Designing a helical minibinder against a DUF2695 protein

Our target was a bacterial DUF2695 domain-containing protein, possibly just one domain of it. Its site lay mostly on helices, with some loop residues, and combined acidic side chains with a hydrophobic patch.

The target sequence: MAKNNDKAHQRALKNAWKQQQQEAFEADLPMTRPLFQLLFDYLDREVDKKGCDHSLTLTKRLLAERGVENAEAVIAWLNDNGGYCDCEVLFNVEEKFE

The starting binder, 81 residues long: DIIIIVIIMFRIYKKFRKFVQKLLEIIRQFRKKNKKKKNKSGQQQSEQRRYERMMRQLRIIIRFLRRMRRMMRIIIKKILL

Every structure and binding change described here was predicted by a computer model, and none was observed in an experiment.

At the start, both binder helices met the target. Val20 on the first and Ile62 and Leu65 on the second gathered around target Phe91, while several arginines reached out to acidic residues. At each step, a script made mutations in the best binder so far, which we'll call the parent.

Step 1. Arg17Leu + Arg59Tyr + Arg69Ser came out behind in the prediction. In the parent, Arg17 had paired with target Glu95, Arg69 with target Glu94, Glu95 and Glu98, and Arg59 had rested against target Val47, Gly51 and Cys87. The variant could not be placed reliably, but removing so much positive charge probably suited this acidic surface poorly.

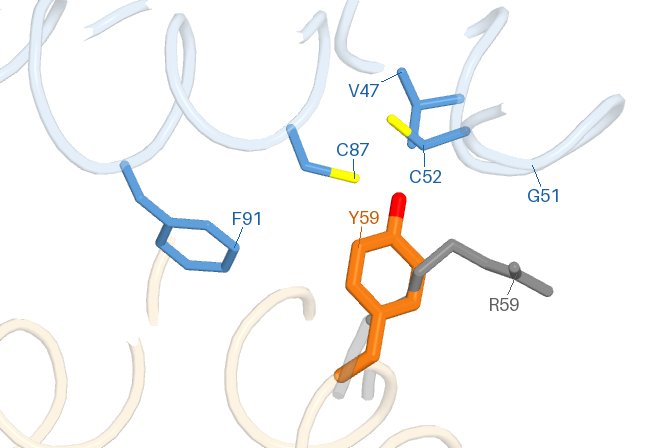
Arg59Tyr is shown with the old side chain in gray, the new one in orange, and target Val47, Gly51, Cys52, Cys87 and Phe91 in blue. Throughout, dashed lines are the polar contacts of just the one model drawn; only those that persist from model to model count as bonds in the text.

Step 2. Arg17Gln + Ile27Arg + Arg28Met, all on the first helix, was predicted to diminish binding. Arg17 and Arg28 had formed salt bridges with target Glu95 and Glu88, and Ile27 had leaned on target His54. The new contacts were uncertain, though an arginine at 27 apparently did not compensate for those removed.

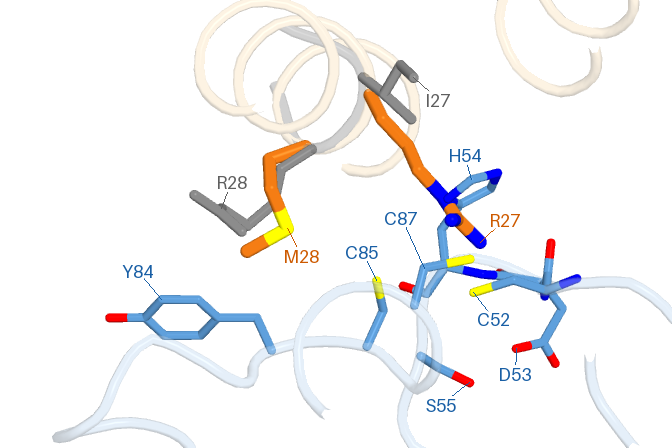
Ile27Arg + Arg28Met is overlaid on the parent's pose, near target His54, Tyr84 and Cys87.

Step 3. With Arg17Phe + Met55Thr + Arg63Lys, the design came out far behind in the prediction. No dependable complex emerged. Phenylalanine could not replace Arg17's charge beside target Glu95, and the shorter threonine and lysine may have fallen short of their predecessors' partners, target His54 and Asp48.

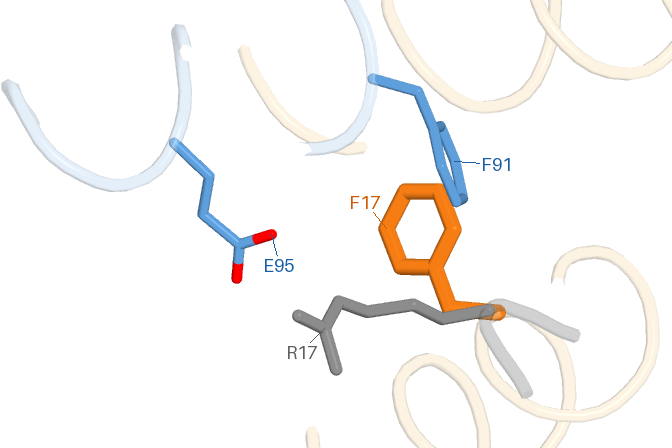
Arg17Phe is overlaid on the parent's pose, beside target Phe91 and Glu95.

Step 4. Arg17Lys + Leu24Met + Arg73Met diminished predicted binding. Lysine kept the charge at 17, but methionines replaced Leu24, which had touched target Glu88, and Arg73, which had paired with target Glu98. Losing that salt bridge was a plausible cause, although there was no trustworthy structure to check.

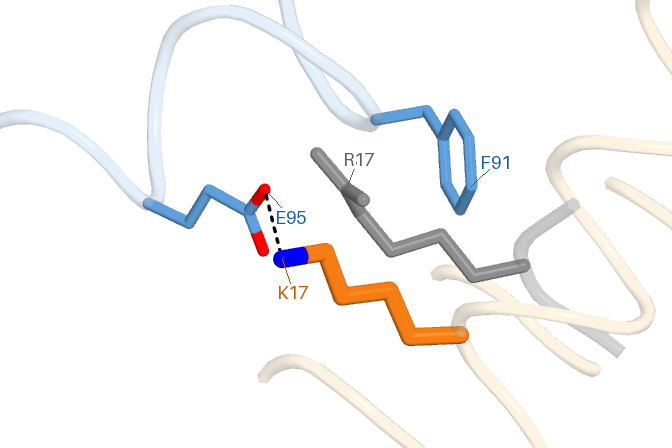
Arg17Lys appears with target Phe91 and Glu95.

Step 5. Met55His came out ahead in the prediction. On the second helix, methionine had simply rested against target His54. Histidine kept that contact, added a hydrogen bond to it and also reached target Cys52, so a polar ring seemed to suit this loop. The gain came despite Ile27 leaving target His54 and Arg28 losing its salt bridge to target Glu88. This design became the parent.

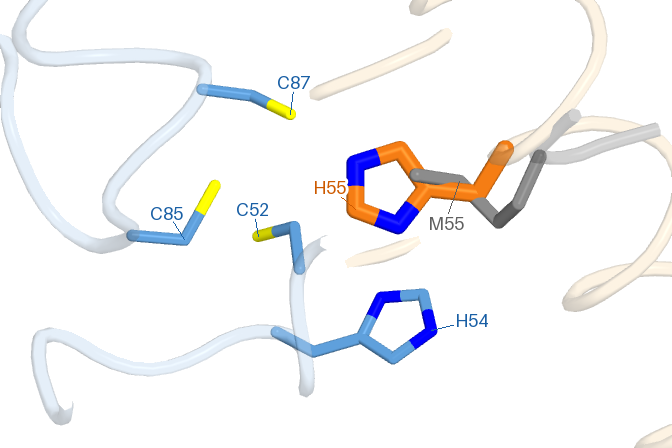
Met55His appears with target Cys52, His54, Cys85 and Cys87.

Step 6. Leu24Ala + Arg59Gln + Arg73Val was predicted to diminish binding sharply. Leu24 had only grazed the target, whereas Arg59 had lain against target Gly51 and Cys87, and Arg73 had paired with target Glu98. Lost charge may have mattered, but the variant's placement was too uncertain to say which mutation hurt.

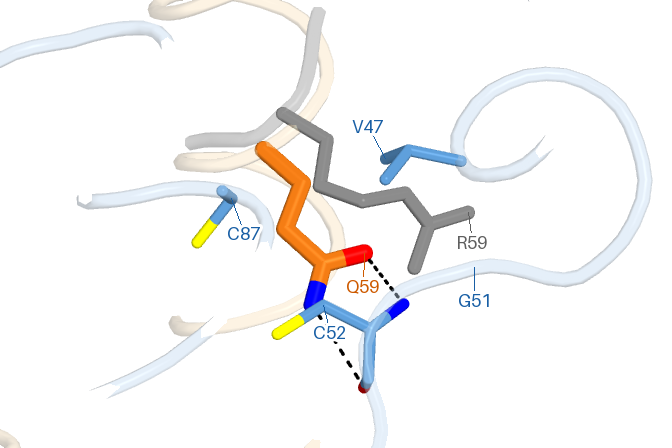
Arg59Gln is drawn with target Val47, Gly51, Cys52 and Cys87.

Step 7. Arg17His + Val20Ile + His55Gln came out behind the parent in the prediction. His17 and Ile20 still touched target Phe91, but the salt bridge from 17 to target Glu95 was gone. Gln55 kept a hydrogen bond to target His54 while losing contact with target Cys52. Either loss could have contributed.

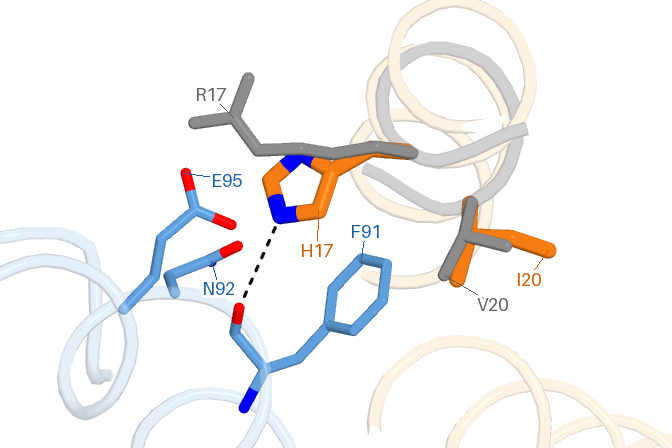
Arg17His + Val20Ile is shown beside target Phe91, Asn92 and Glu95.

Step 8. Gln44Glu + Arg63Ala + Arg73Glu fell far behind in the prediction. Binder Gln44 had made no lasting contact, but Arg63 and Arg73 had formed salt bridges with target Asp48 and Glu98. The binding arrangement was unresolved. Probably both pairings were lost, and Glu73 may have repelled its former partner.

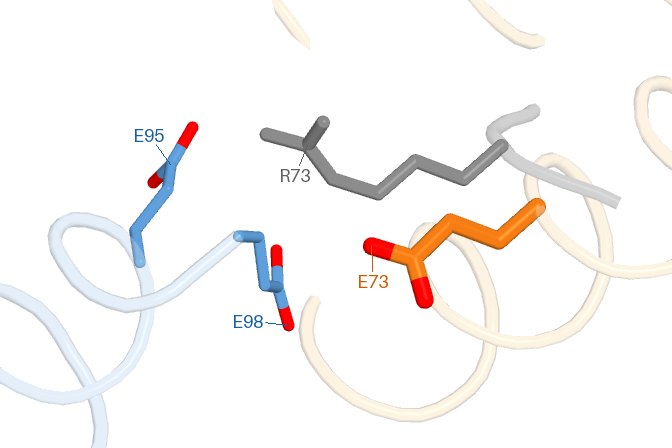
Arg73Glu is drawn with target Glu95 and Glu98.

Step 9. Leu24Tyr + Arg28Trp + Arg31His greatly diminished predicted binding. Along the first helix, Leu24 had brushed target Glu88 and Phe91, while Arg28 and Arg31 had lain against target Tyr84 and His54. Rigid rings may have fitted worse than flexible chains, and charge was lost too, but no reliable complex was available to confirm either explanation.

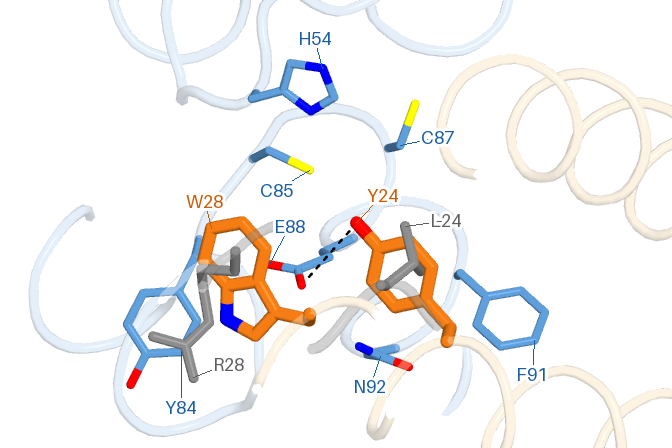
Leu24Tyr + Arg28Trp appears with target His54, Tyr84, Glu88 and Phe91.

Step 10. Tyr13Arg + His55Arg + Arg70Tyr came out far behind in the prediction. Position 13 exchanged a hydrogen bond to target Glu95 for a salt bridge. Arg55 hydrogen-bonded to target His54 and the Cys52 backbone, but lacked histidine's packing against Cys52. Tyr70 found no stable partner, whereas arginine had paired with target Glu94. Binder Gln21 also lost its hydrogen bond to target Asn92, and the losses apparently outweighed the gains.

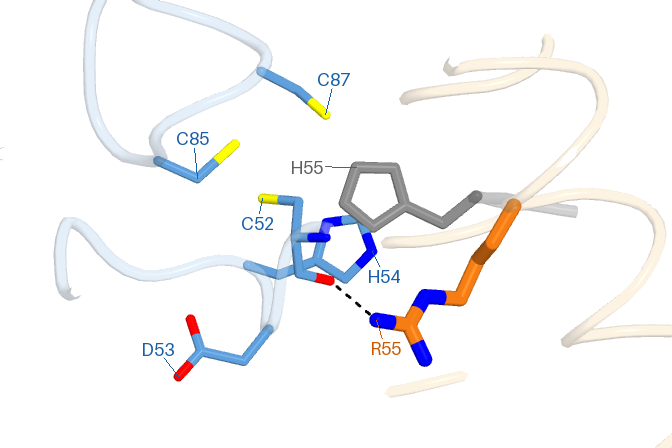
His55Arg is shown near target Cys52, Asp53 and His54.

Step 11. For Arg28Trp + Arg31Thr + Arg66His, predicted binding diminished steeply. Arg28 and Arg31 had touched target Tyr84 and His54. Arg66 had bridged target Asp44 and Glu94 and hydrogen-bonded to the target's Leu90 backbone. A short, mostly neutral histidine seemed unlikely to do that job, though the new contacts could not be established.

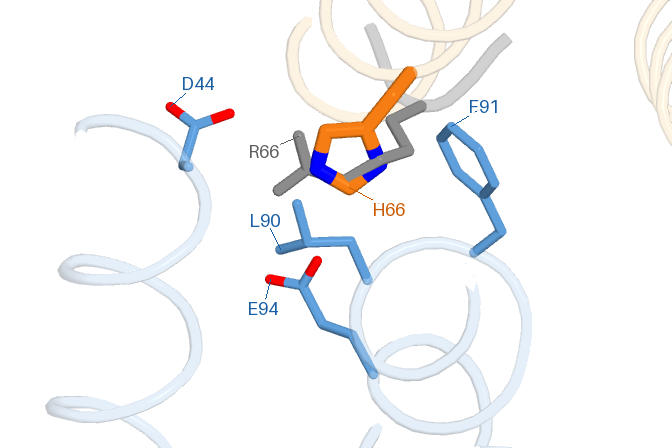
Arg66His is drawn among target Asp44, Leu90, Phe91 and Glu94.

Step 12. Met9Gln came out about level in the prediction. Neither side chain at this first-helix position held on to the target, which probably explained the indifference. Binder Arg28 regained its salt bridge to target Glu88 without evident benefit, and the parent was kept.

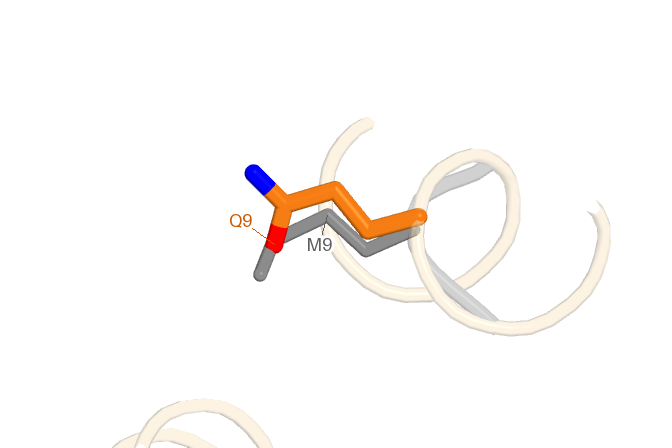
Met9Gln is shown with no target residue near enough to draw.

Step 13. Arg17Asn + Ile62Gly + Arg66Val was predicted to diminish binding severely. Asn17 made a hydrogen bond to target Glu95 in place of a salt bridge. Gly62 scarcely reached target Phe91, where isoleucine had packed, and glycine also tends to destabilize helices. Val66 touched target Leu90 and Phe91 but gave up the pairings with Asp44 and Glu94. New salt bridges from binder Arg67 and Arg70 did not rescue the design.

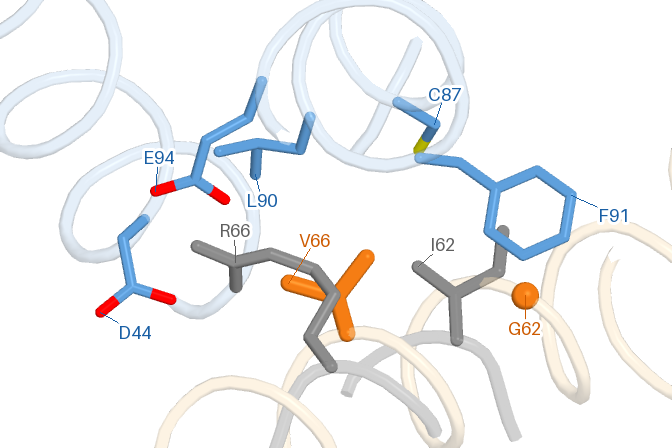
Ile62Gly + Arg66Val appears with target Asp44, Cys87, Leu90, Phe91 and Glu94.

Step 14. Leu65Val came out far behind in the prediction. Leucine had reached from the second helix to target Phe91, and with valine the binder had no convincing placement. Here a single mutation was responsible, perhaps because valine is shorter, or because its branching near the backbone suits helices less well.

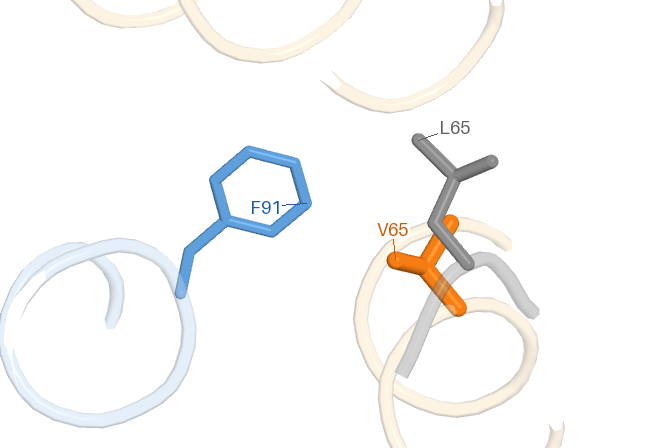
Leu65Val is shown beside target Phe91.

Step 15. Ile27Val + Arg28His + Glu52Leu strongly diminished predicted binding. Binder Ile27 and Glu52 had only skimmed target His54, and Arg28 had rested on target Tyr84. The variant's position was uncertain, and these modest contacts did not explain so large a drop.

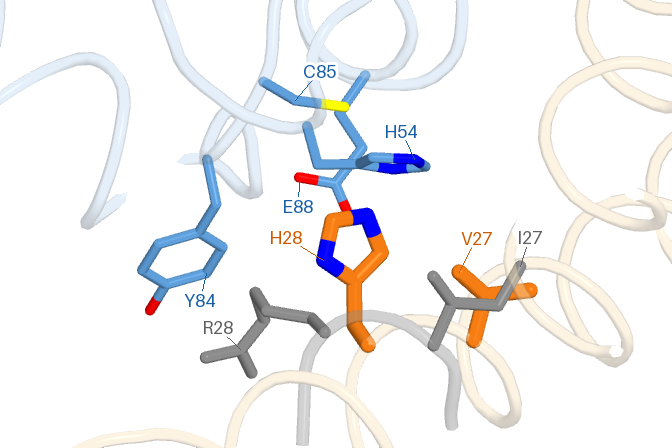
Ile27Val + Arg28His is drawn with target His54, Tyr84, Cys85 and Glu88.

Step 16. Arg17Lys + Arg59Gln + Met68Leu left predicted binding about unchanged. Like arginine, Lys17 touched target Phe91 and paired with Glu95. Gln59 retained the contacts with target Gly51 and Cys87 and added a hydrogen bond to the target's Cys52 backbone, while position 68 stayed out of steady contact. The replacements seemed to cover the old roles, and none was carried forward.

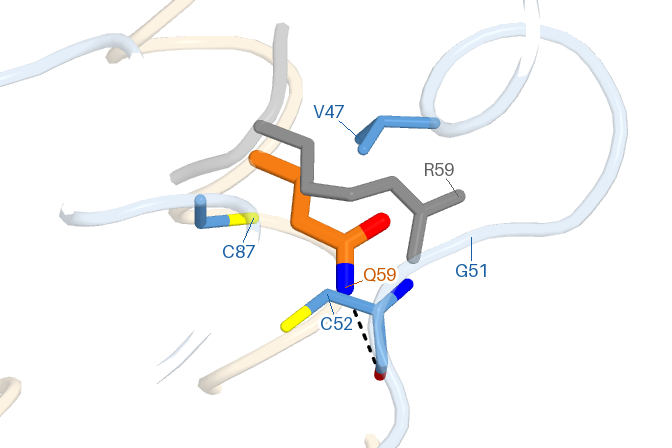
Arg59Gln is shown near target Val47, Gly51, Cys52 and Cys87.

Step 17. Arg59Gln + Arg70Tyr + Leu80Asn was predicted to boost binding greatly. Where Arg59 had touched target Gly51 and Cys87, glutamine nestled against Val47, Cys52 and Cys87 and hydrogen-bonded to the Cys52 backbone. Tyr70 replaced a salt bridge to target Glu94 with hydrogen bonds to target Gln37 and Glu94. Position 80, in a loop, had no regular partner before or after. Gln59 and Tyr70 had each appeared earlier in designs that gained nothing, so the credit belonged to the combination, which became the parent.

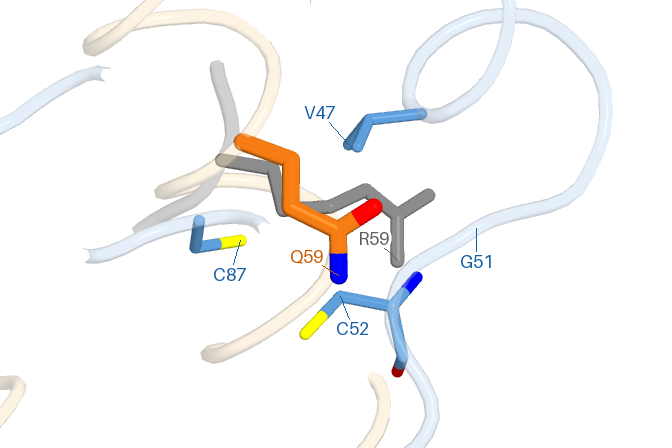
Arg59Gln appears among target Val47, Gly51, Cys52 and Cys87.

Step 18. Leu24Met + Lys32Gln + Gln57Phe came out roughly even in the prediction. Met24 kept leucine's contact with target Phe91 and also reached target Glu88, while positions 32 and 57 remained disengaged. The extra reach seemed to add little, and the parent stayed.

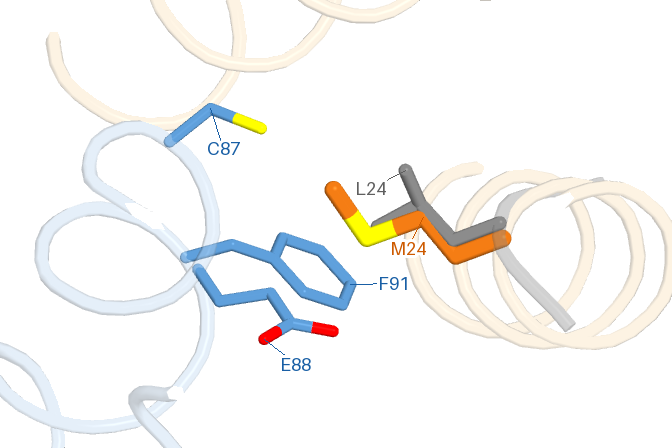
Leu24Met is drawn with target Cys87, Glu88 and Phe91.

Step 19. Phe10Thr made no appreciable difference to predicted binding. This first-helix position lacked a lasting target contact with either residue, so the ring was probably dispensable. The mutation was not kept.

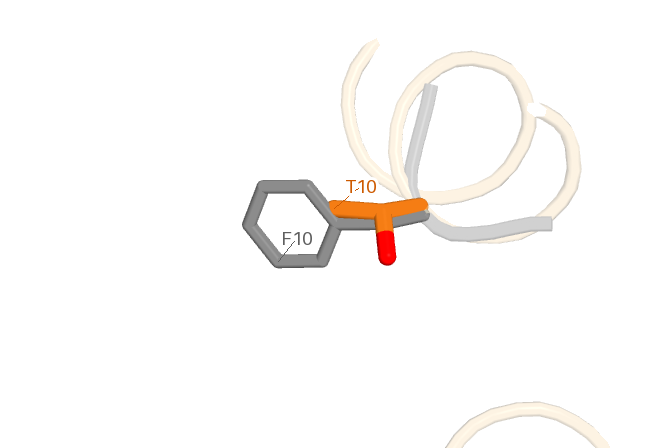
Phe10Thr is shown with no target residue close enough to include.

The best design overall carried Met55His + Arg59Gln + Arg70Tyr + Leu80Asn and came out far ahead of the start in the prediction, with a confidently modelled interface.

Its sequence: DIIIIVIIMFRIYKKFRKFVQKLLEIIRQFRKKNKKKKNKSGQQQSEQRRYERMHRQLQIIIRFLRRMRYMMRIIIKKINL

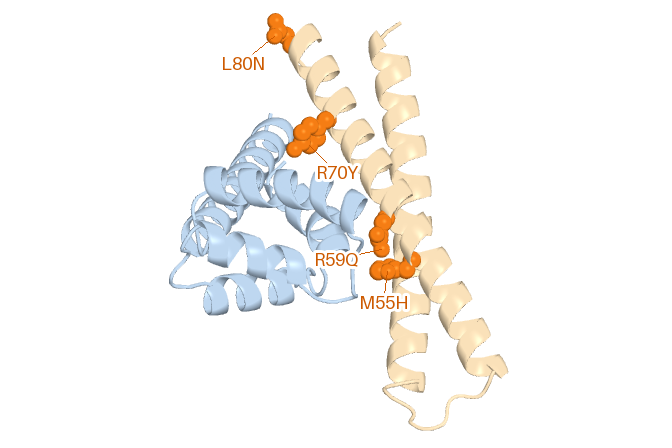
The whole final complex shows the target in pale blue, the binder in pale orange, and side chains that differ from the start as orange spheres.

So what did this target want? The predictions favored hydrophobic cover for target Phe91, supplied by binder Val20, Leu24 and Ile62. They also favored leucine over valine at 65, although that position's contact with Phe91 had faded in the final design. Around this patch they favored long, positive side chains: arginine or possibly lysine at 17 for target Glu95, and arginines at 63, 66, 69 and 73 for target Asp44, Asp48, Glu94 and Glu98.

At the target's Cys52 and His54 loop, they favored side chains that both packed and hydrogen-bonded. Binder His55 was the only gain isolated by a single mutation. Gln59 came out ahead only together with Asn80 and Tyr70, the latter reaching target Gln37 and Glu94.

The predictions generally disfavored stripping or reversing the positive charges facing target acids, shrinking binder residues 62 or 65, and replacing Arg28, though most of that evidence came from combined mutations. Binder positions 9 and 10, outside the interface, tolerated the polar residues tried.